# Antibody Fv edits against the sporulation protein YqfC

The target is YqfC, a sporulation protein from Oscillospiraceae, shown here as the sequence used (possibly one domain of it).

Target: MNRRRPAGKKAEKKPFRLLVDTQKLAQSAHLTDSRIEILGNTEAVVEGCKGVLEYDENVIVLNLGKMSVKFEGEDLSLKCMNDSDAVVEGVFVSIEYLR

Starting antibody Fv, heavy chain (HC) and light chain (LC), each numbered sequentially: VH: EVKLEESGGGLVQPGGSMKLSCAASGFDFGVLPFDWVRQSPEKGLEWVAEIRGKSSNYAIHYAESVKGRFTVSRDDSKSSVYLQMNSLRAEDTGIYYCSGLDLDYWGQGTLVTVSA VL: QVVLTQSPGIMSASPGEKVTITCSASSSVGYMYWFQQKPGTSPKLWIYSTSNLMSGVPARFRGSGSGTSYSLTISRMEAEDAATYYCQQYYDNYYTFGGGTKLEIK

Computed backbone of the complex, before any changes:
């Protein structure tokens, strides 16, 4: 079975709600400053990325320092734009900060 | 900083065997996918093999042209990826690149020459 | 497997000239990727997901297309753009590349 994004347009059948606010998380005394810019449900620009903890077409987990962010969805992929910035693409179902 | 470095290339006779190595440094390599891609003047760029990371149960895929002759593997404790090449043919001649994160990062390549 | 056919195989352009390189797929694909390669170096991912420029890629580059027809465009050729360009796609656990377009500066 093909585990990577197939030819054609992305599947957008699942409704979701993105409730991501890195400033709220950074306001705790234990969080490293980071920024996530979410464009619809298909693209997120992540600043302050220190590494990749999980990488799969349905789950990407990025290390932001003292915390991590988990993207769940379909056809997920990552492009590293520079040493600390990355772009996550795909069809997002959920985005969750992890301690 | 992510770096990939291939080694193990050289001259080999048709029917022979050779093992390539790719040393990786930077990200946590157990979760990342890696690929082998080769290049020749006659065929340009040609994907050879993929090995996925732990999250994908280390799934492996091969180009049809090498299936049954080549074996890709990884040793996450050594941050290394390998390509065992058997039953080599003249058309396997080329520069072999190790590539990471779905062809985002590339090493410098190692030359493999299959010639009588 | 999806076969990618690039056109032209080789071309020359004068500085400031618009350049268009095409990539035709044997069946519909969702996204096209483009690599730039200069002699003696490894390929560099240049354009990802059809139209997105990698960091450091000049804004004069543009990727476009859908289905079976994709293109890389340089709005105004610069000497540093002389290189070989490859299109690439991924489908059913299989990568394929186009045959390459060697772009030379006049």
């Amino acid at each position: 079975m093909n585990r990577r994004r197939p030819a054609g347009k992305k599947a957008e059948k699942k409704p979701f709600r993105l409730l991501v606010d890195t400033q709220k998380l950074a306001q705790s005394a234990h969080l490293t400053d980071s920024r996530i810019e979410i464009l619809g449900n298909t693209e997120a620009v992540v600043e302050g990325c220190k590494g990749v903890l999980e990488y799969d077409e349905n789950v990407i987990v990025l290390n932001l320092g003292k915390m991590s962010v988990k993207f769940e969805g379909e056809d997920l992929s990552l492009k590293c734009m520079n040493d600390s910035d990355a772009v996550v693409e795909g069809v997002f179902v959920s985005i969750e900060y992890l301690r | 900083e992510v770096k990939l470095e291939e080694s193990g290339g050289g001259l080999v006779q048709p029917g022979g065997s050779m093992k390539l190595s790719c040393a990786a440094s930077g990200f946590d390599f157990g979760v990342l996918p890696f690929d082998w891609v080769r290049q020749s003047p006659e065929k340009g760029l040609e994907w050879v093999a993929e090995i996925r990371g732990k999250s994908s149960n280390y799934a492996i895929h091969y180009a049809e042209s090498v299936k049954g002759r080549f074996t890709v593997s990884r040793d996450d404790s050594k941050s290394s990826v390998y390509l065992q090449m058997n039953s080599l043919r003249a058309e396997d001649t080329g520069i072999y690149y190790c590539s990471g994160l779905d062809l985002d990062y590339w090493g410098q390549g190692t030359l493999v020459t299959v010639s009588a | 497997q999806v076969v990618l056919t690039q056109s032209p195989g080789i071309m020359s352009a004068s500085p400031g000239e618009k350049v268009t390189i095409t990539c035709s797929a044997s069946s519909s694909v969702g996204y096209m990727y483009w690599f730039q390669q200069k002699p003696g170096t490894s390929p560099k991912l240049w354009i990802y997901s059809t139209s997105n420029l990698m960091s450091g890629v000049p804004a004069r580059f543009r990727g476009s297309g859908s289905g079976t027809s994709y293109s890389l465009t340089i709005s105004r050729m610069e000497a540093e753009d002389a290189a070989t360009y490859y299109c690439q796609q991924y489908y059913d656990n299989y990568y394929t590349f186009g045959g390459g377009t060697k772009l030379e500066i006049k």

Nothing below was measured: the complexes are computed models, and each verdict on binding was read from those models and how well their interfaces scored.

## Trial 1: HC S56N

The first edit, S56N, replaced a serine in CDR-H2 of the heavy chain with asparagine. Its affinity probably sinks far below the running best, which at this point was the starting design. HC Ser56 had made a hydrogen bond to the target's Asp56. With asparagine there, the model did not settle on a trustworthy arrangement, so the new side chain's contacts cannot be read. Asparagine is also polar, so the likelier problem is its extra bulk in a spot that had held a very small residue. The serine stayed.

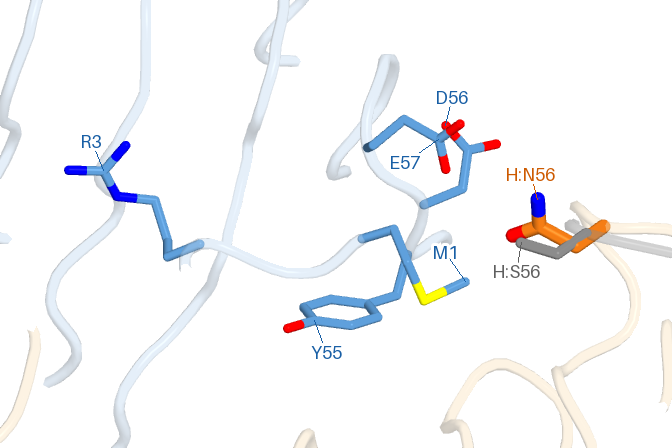
Close-up of HC S56N, with the old side chain in gray, the new one in orange and target residues Met1, Arg3, Tyr55, Asp56 and Glu57 in blue. In every panel, a dashed line is a polar contact in that particular model; some don't hold up in repeat predictions, and the text doesn't count them.

## Trial 2: HC D102N

D102N changed an aspartate in CDR-H3 to asparagine, nearly the same size but without the negative charge. It seems to diminish predicted affinity severely. In the running best, HC Asp102 lay against the target's Tyr55 and hydrogen-bonded to it, while its backbone formed another hydrogen bond to Lys79. No reliable placement emerged for the asparagine. Since size barely changed, the loss of negative charge near a basic part of the target is a reasonable suspect. The aspartate was kept.

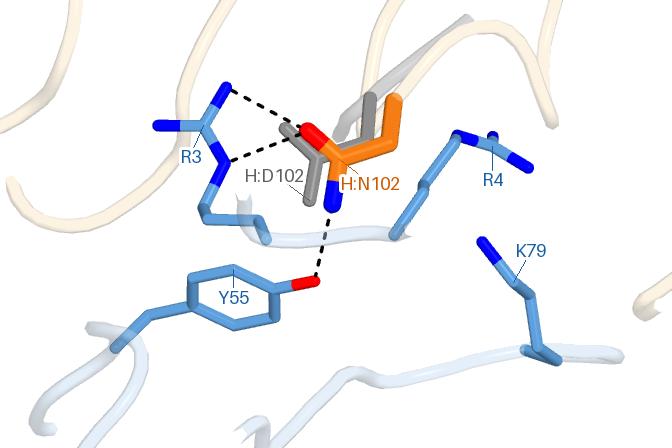
Close-up of HC D102N, with target residues Arg3, Arg4, Tyr55 and Lys79.

## Trial 3: LC Y48Q

Y48Q put glutamine in place of a light-chain framework tyrosine. As a variant of the running best, Y48Q is predicted to be a much weaker binder of the target. LC Tyr48 had rested against the target's Lys79, Met81 and Glu89, offering a broad aromatic surface. The model of the glutamine variant was too uncertain to show what replaced those contacts. Glutamine is polar but uncharged and lacks the ring, so it probably could not make up for the lost surface. The tyrosine stayed.

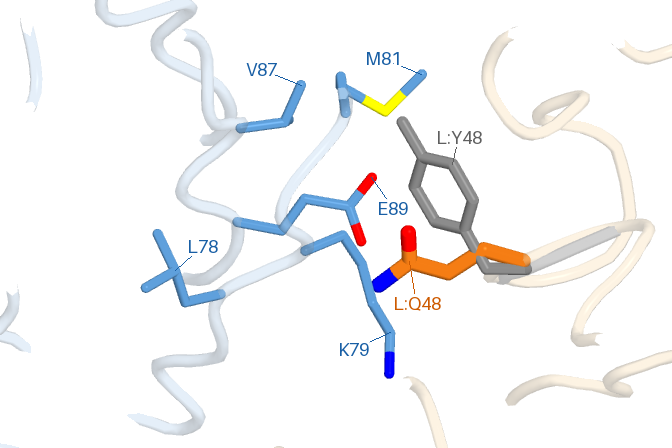
Close-up of LC Y48Q, the variant laid onto the earlier design's pose, with target residues Leu78, Lys79, Met81, Val87 and Glu89.

## Trial 4: HC L32A / LC S55L / LC D92S

This trial made three edits together: L32A in CDR-H1, S55L in CDR-L2 and D92S in CDR-L3. Status of L32A/S55L/D92S: predicted affinity greatly diminished versus the running best. HC Leu32 had sat against the target's Val52. The side chain of LC Ser55 had hydrogen-bonded to the backbone of Met81 and touched that residue, while LC Asp92 only grazed Met1 and Asn2. None of the three new residues was placed with confidence. Trimming the leucine probably cost hydrophobic contact, but the trial cannot divide the blame among the edits. All three were dropped.

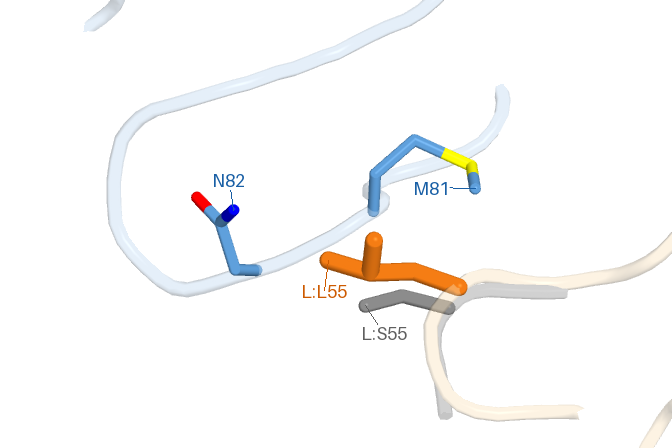
Close-up of LC S55L, the variant laid onto the earlier design's pose, with target residues Met81 and Asn82.

## Trial 5: LC N93I

N93I swapped a polar asparagine in CDR-L3 for a greasy, branched isoleucine. If N93I is tested, it should come out about level with the running best. LC Asn93 had made only marginal contact with the target's Asn2, Arg3 and Arg4, and the isoleucine held no steady contact at all. Elsewhere in the model, HC Asp102 gained a salt bridge with Arg3, though HC Arg52 also came close to that same positive charge. The muted result probably reflects how little the original side chain was doing. The edit was not carried forward.

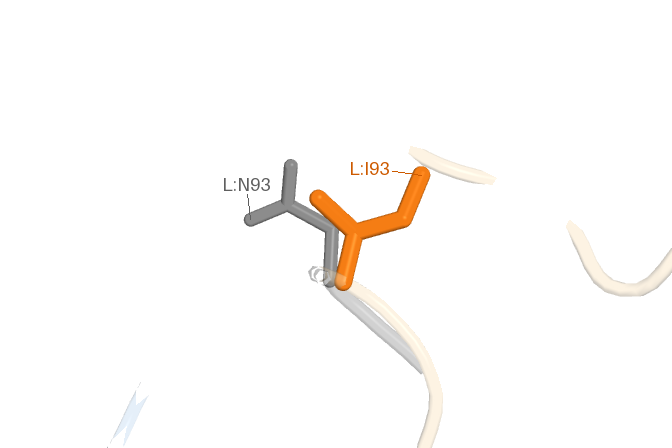
Close-up of LC N93I, the old binder laid onto the new pose, with no target residue near enough to be drawn.

## Trial 6: HC Y105V

Y105V replaced a tyrosine in CDR-H3 with the smaller, non-aromatic valine. The way I see it, Y105V is a predicted loss for binding, a clear one. HC Tyr105 had lain against the target's Cys80. Where the valine went could not be established from an uncertain model. Valine is still hydrophobic, so the shortfall more likely comes from lost size and aromatic surface than from any change in polarity. The tyrosine remained.

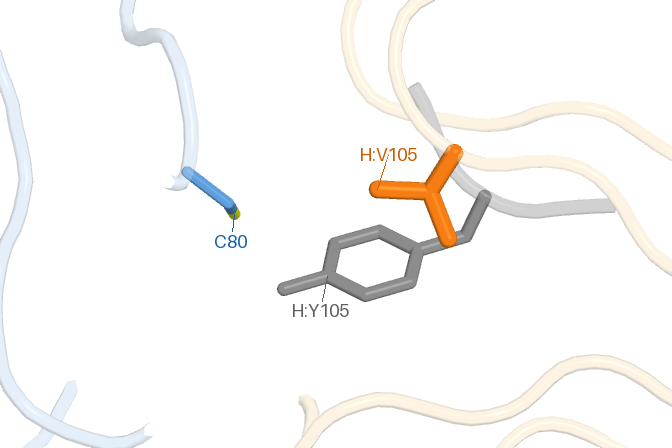
Close-up of HC Y105V, with target residue Cys80.

## Trial 7: HC S55A

S55A removed the hydroxyl from a serine in CDR-H2, next door to HC Ser56. The variant's affinity probably stays about level with the running best. HC Ser55 had touched the target's Glu54, Tyr55 and Asp56 only lightly, whereas the alanine settled against Asp56. The neighbouring HC Ser56 lost its hydrogen bond to Asp56, LC Tyr90 picked up contact with Arg3, and HC Arg52 moved near Arg3 despite their like charges. These changes perhaps offset one another. The running best was left as it was.

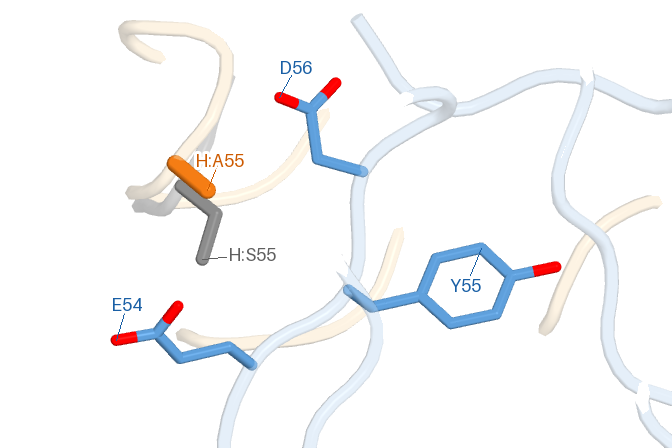
Close-up of HC S55A, with target residues Glu54, Tyr55 and Asp56.

## Trial 8: LC S49R

S49R put a long, positively charged arginine where CDR-L2 had a small serine. It seems to leave predicted affinity roughly intact. LC Ser49 had hydrogen-bonded to the target's Glu89. The arginine rested against Glu89 instead, and its side chain formed hydrogen bonds to Ser77 and to the backbone of Asp75. The pose shifted: LC Met54 came into contact with Lys79, and HC Ser56 lost its hydrogen bond to Asp56. The arginine suits an acidic neighbour, but its new contacts were probably balanced by losses elsewhere. The serine stayed.

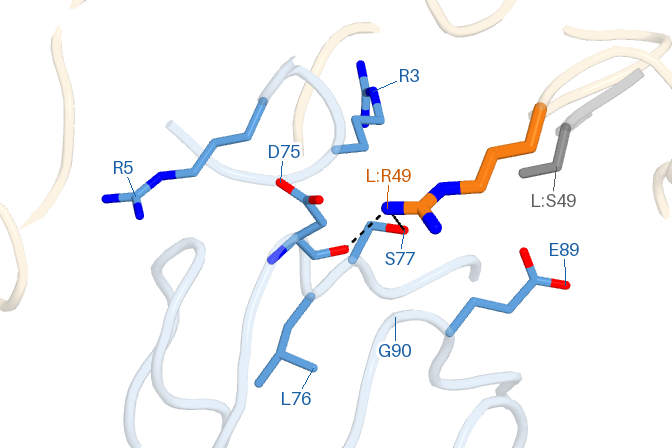
Close-up of LC S49R, with target residues Arg3, Arg5, Asp75, Leu76, Ser77, Glu89 and Gly90.

## Trial 9: HC S55T / HC D104E / LC Y48P

Here S55T in CDR-H2, D104E in CDR-H3 and Y48P in the light-chain framework were made together. As a variant of the running best, S55T/D104E/Y48P is predicted to be a far weaker binder of the target. HC Ser55 had contributed little, but the side chain of HC Asp104 had hydrogen-bonded to the backbone of Cys80, and LC Tyr48 had covered Lys79, Met81 and Glu89. None of the replacements had a dependable position. Proline lacks tyrosine's aromatic surface, which may have hurt, but the edits were not separated. None was kept.

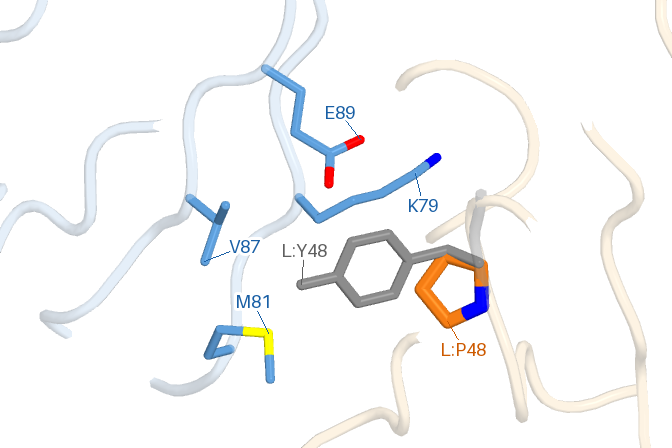
Close-up of LC Y48P, the variant laid onto the earlier design's pose, with target residues Lys79, Met81, Val87 and Glu89.

## Trial 10: LC Y33Q

Y33Q exchanged a tyrosine in CDR-L1 for glutamine. Status of Y33Q: predicted affinity improved over the running best. LC Tyr33 had only brushed the target's Lys79, and the glutamine did little more, grazing Arg4 and Lys79. The larger change was a shift in pose that brought LC Tyr31 against Arg4 and LC Tyr90 against Arg3. The benefit therefore probably came through this rearrangement rather than through the glutamine's own contacts. Y33Q was carried forward into the running best.

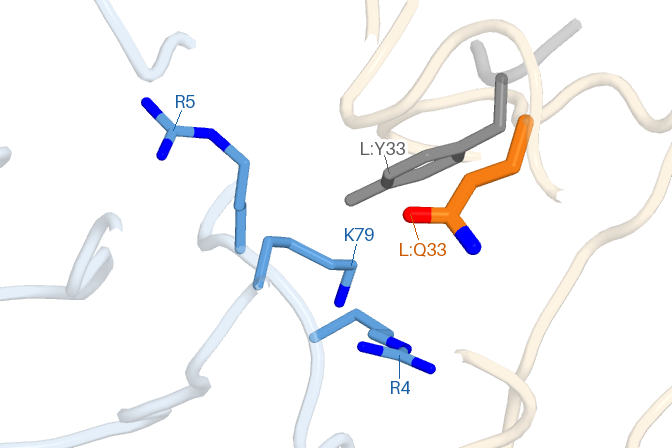
Close-up of LC Y33Q, with target residues Arg4, Arg5 and Lys79.

## Trial 11: HC L32R

L32R placed a charged arginine at a leucine in CDR-H1. If L32R is tested, it should come out well behind the running best. HC Leu32 had been in contact with the target's Val52 and Tyr55. The arginine's position was not modelled reliably. A charged group is a poor match for a largely hydrophobic contact, which probably explains the drop. The leucine stayed.

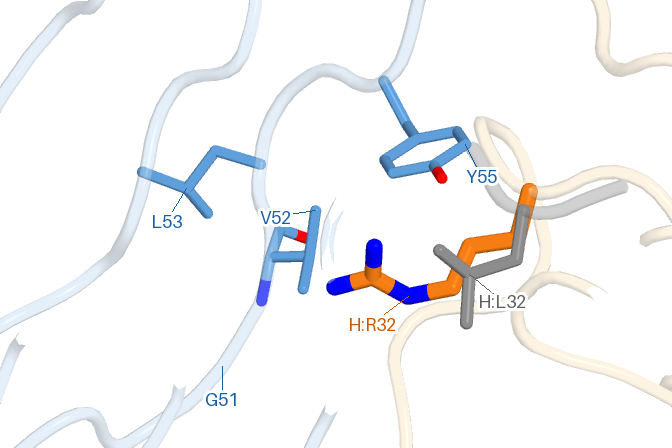
Close-up of HC L32R, the variant laid onto the earlier design's pose, with target residues Gly51, Val52, Leu53 and Tyr55.

## Trial 12: HC D102E

D102E lengthened the aspartate in CDR-H3 to glutamate while keeping its negative charge. The way I see it, D102E is a predicted gain for binding. HC Asp102 had contacted and hydrogen-bonded to the target's Tyr55, with a backbone hydrogen bond to Arg4. The glutamate kept both interactions with Tyr55 and added a salt bridge with Arg3. As the pose shifted, HC Asp104 also formed a salt bridge with Lys79, and LC Tyr31 met Pro6. The longer acidic side chain probably helped by reaching a basic partner. D102E joined Y33Q in the running best.

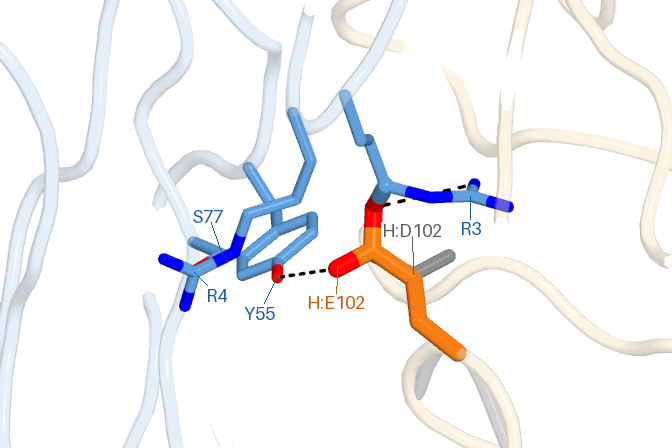
Close-up of HC D102E, with target residues Arg3, Arg4, Tyr55 and Ser77.

## Trial 13: HC V31S / HC L101F / LC D92L

This trial combined V31S in CDR-H1, L101F in CDR-H3 and D92L in CDR-L3. The variant's affinity probably sinks far below the running best. HC Val31 had covered the target's Val52, Leu53 and Glu54, and HC Leu101 had nestled against Tyr55 and Leu78, while LC Asp92 had no lasting contact. The replacements could not be placed with confidence. Serine gives up hydrophobic surface and phenylalanine adds bulk, so either could have contributed, but neither was isolated. The running best was unchanged.

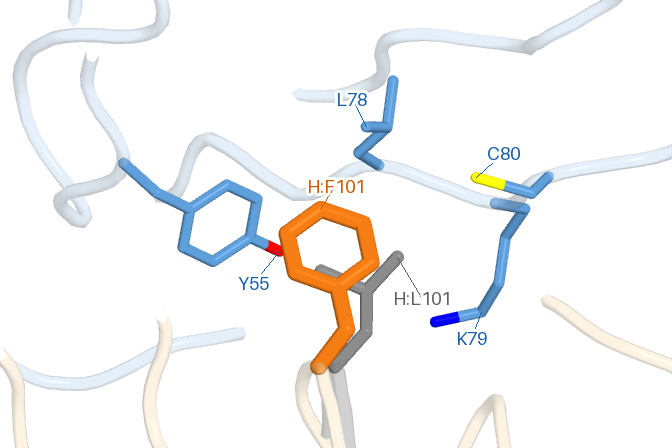
Close-up of HC L101F, the variant laid onto the earlier design's pose, with target residues Tyr55, Leu78, Lys79 and Cys80.

## Trial 14: HC S56R

S56R returned to the CDR-H2 serine, this time introducing arginine. It seems to diminish predicted affinity strongly. The original hydrogen bond to the target's Asp56 gave way to contact with Asp56, a salt bridge with Glu57 and a hydrogen bond to Asn58. HC Arg52 also paired with Glu57, and HC Ser55 hydrogen-bonded to Asp56, while LC Tyr31 left Pro6. On paper these contacts look favorable, so they do not explain the drop. The arginine's size may again be the difficulty. The serine was retained.

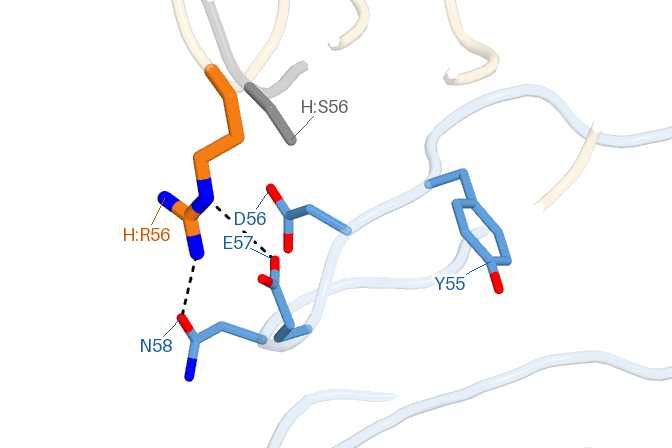
Close-up of HC S56R, with target residues Tyr55, Asp56, Glu57 and Asn58.

## Trial 15: LC N93F

N93F put a large aromatic residue at the CDR-L3 asparagine. As a variant of the running best, N93F is predicted to be about as effective a binder of the target. LC Asn93 had barely met the target's Met1 and Asn2, whereas the phenylalanine lay against Asn2 and Arg3. LC Tyr31 lost its contact with Pro6 in the same model, which may have cancelled the local gain. The asparagine stayed.

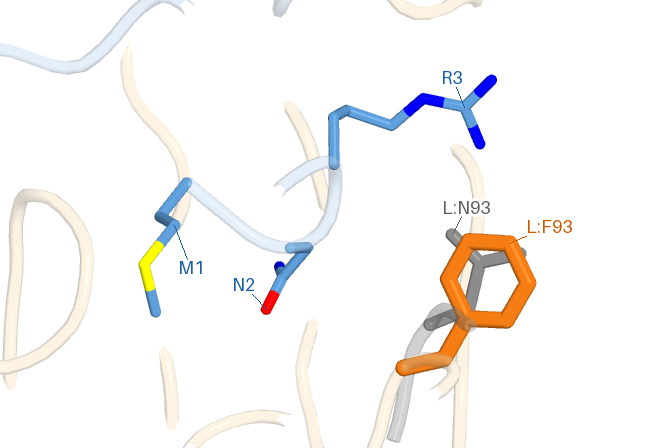
Close-up of LC N93F, with target residues Met1, Asn2 and Arg3.

## Trial 16: LC Y90K

Y90K replaced a CDR-L3 tyrosine with positively charged lysine. Status of Y90K: predicted affinity improved over the running best. LC Tyr90 had rested against the target's Arg3, and the lysine kept no steady contact. The pose shifted, bringing HC Val31 against Tyr55, but the salt bridge from HC Asp104 to Lys79 and the contact between LC Tyr31 and Pro6 disappeared. That balance does not account for the improvement, and its cause remains open. Y90K was carried forward alongside Y33Q and D102E.

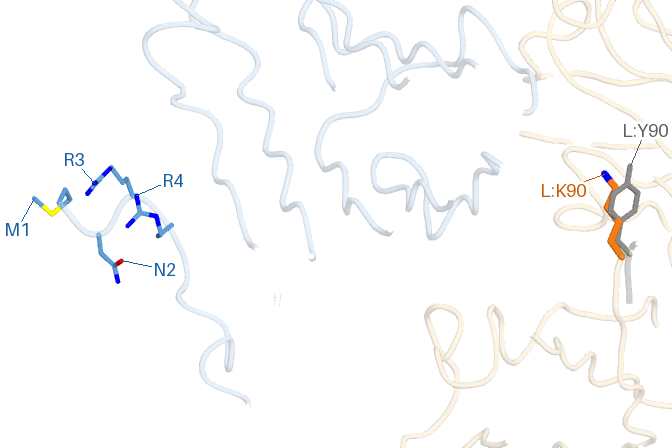
Close-up of LC Y90K, with target residues Met1, Asn2, Arg3 and Arg4.

## Trial 17: HC D28R / HC L101F / HC Y105K

Three heavy-chain edits came together: D28R in CDR-H1, with L101F and Y105K in CDR-H3. If D28R/L101F/Y105K is tested, it should come out far behind the running best. The side chain of HC Asp28 had hydrogen-bonded to the backbone of the target's Val52 and also touched Gly51. HC Leu101 had contacted Tyr55, Leu78 and Cys80, and HC Tyr105 had covered Cys80. The new residues had no trustworthy placement. Swapping an aromatic ring for a charged lysine beside Cys80 was probably unhelpful, though the individual effects cannot be told apart. All three edits were dropped.

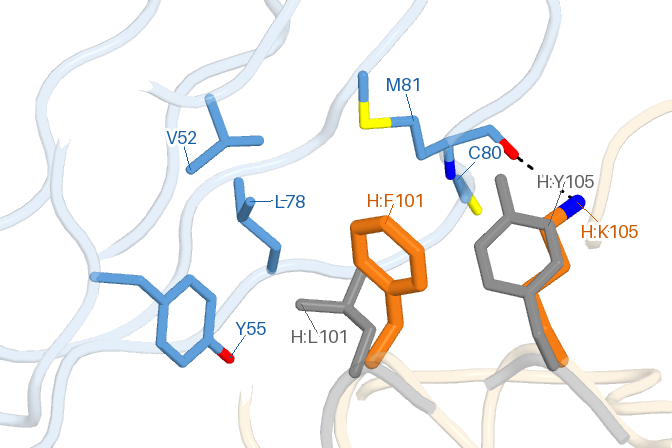
Close-up of HC L101F and HC Y105K, with target residues Val52, Tyr55, Leu78, Cys80 and Met81.

## Trial 18: LC Y48R / LC N52G / LC S55D

The last trial joined Y48R in the light-chain framework with N52G and S55D in CDR-L2. The way I see it, Y48R/N52G/S55D is a predicted gain for binding. LC Tyr48 had contacted the target's Lys79, Met81 and Glu89. The arginine formed salt bridges with Glu43 and Glu89 and lay against Lys79 and Val87. LC Asn52 had only skimmed Glu43 and Glu89, and the glycine made no steady contact. Position 55 stayed against Met81 as serine became aspartate, while HC Leu101 lost Cys80. The arginine's match to two acidic residues is the most visible possible reason, but the edits were never tested apart. All three were carried forward.

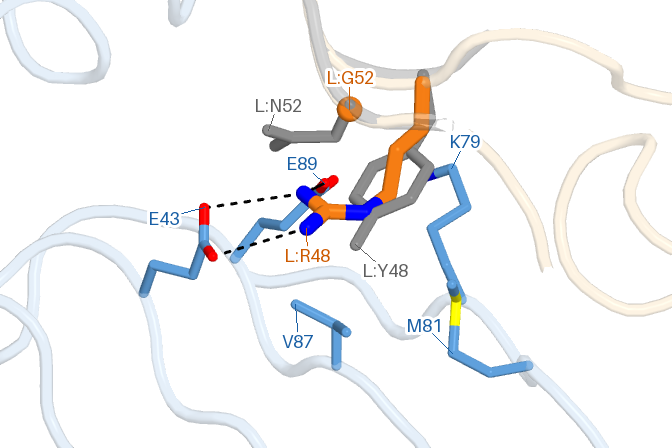
Close-up of LC Y48R and LC N52G, the old binder laid onto the new pose, with target residues Glu43, Lys79, Met81, Val87 and Glu89.

## The final design

The best design overall carried HC D102E and LC Y33Q, Y48R, N52G, S55D and Y90K. It was predicted to bind far better than the starting antibody.

Final design: VH: EVKLEESGGGLVQPGGSMKLSCAASGFDFGVLPFDWVRQSPEKGLEWVAEIRGKSSNYAIHYAESVKGRFTVSRDDSKSSVYLQMNSLRAEDTGIYYCSGLELDYWGQGTLVTVSA VL: QVVLTQSPGIMSASPGEKVTITCSASSSVGYMQWFQQKPGTSPKLWIRSTSGLMDGVPARFRGSGSGTSYSLTISRMEAEDAATYYCQQKYDNYYTFGGGTKLEIK

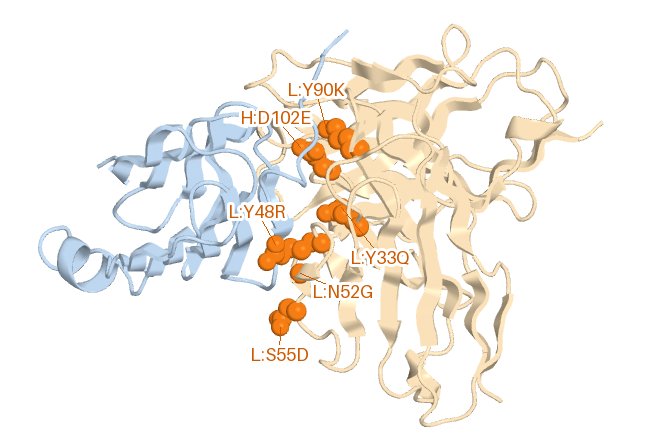
The whole final complex, with the target in pale blue, the binder in pale orange and the side chains that differ from the start as orange spheres.

## What this target wants from a binder

The predictions favor a hydrophobic heavy-chain center. HC Val31, Leu32 and Pro33 covered the target's Val52 to Tyr55 stretch, and HC Leu101 met Tyr55 and Leu78. Arginine at position 32 was strongly disfavored on its own. Alanine there, serine at 31 and phenylalanine at 101 appeared only in failed combinations, so the case against them is weaker. HC Tyr105 should stay large and aromatic against Cys80, since valine alone was predicted to be worse.

Position 102 of the heavy chain favors a negative charge, with glutamate ahead of aspartate and asparagine far behind. In the final model its contact was with Tyr55, so the salt bridge to Arg3 should not be treated as essential. HC Ser56 is best left alone: both asparagine and arginine were strongly disfavored. Its hydrogen bond to Asp56 is not the whole story, because two variants lost it and still held level.

On the light chain, position 48 faces Glu43 and Glu89. Arginine suits that acidic patch, although its success came alongside N52G and S55D. Uncharged glutamine was a poor substitute for the original tyrosine, and proline failed in company. Positions 49 and 93 tolerated quite different side chains without a clear gain, so they offer little leverage by themselves. Glutamine at 33 and lysine at 90 were each favored despite weak direct contact, a reminder that a shift in pose can matter as much as a new local bond.

Above all, the predictions advise against putting charge into the hydrophobic center, bulk at HC position 56, or a neutral side chain at HC position 102.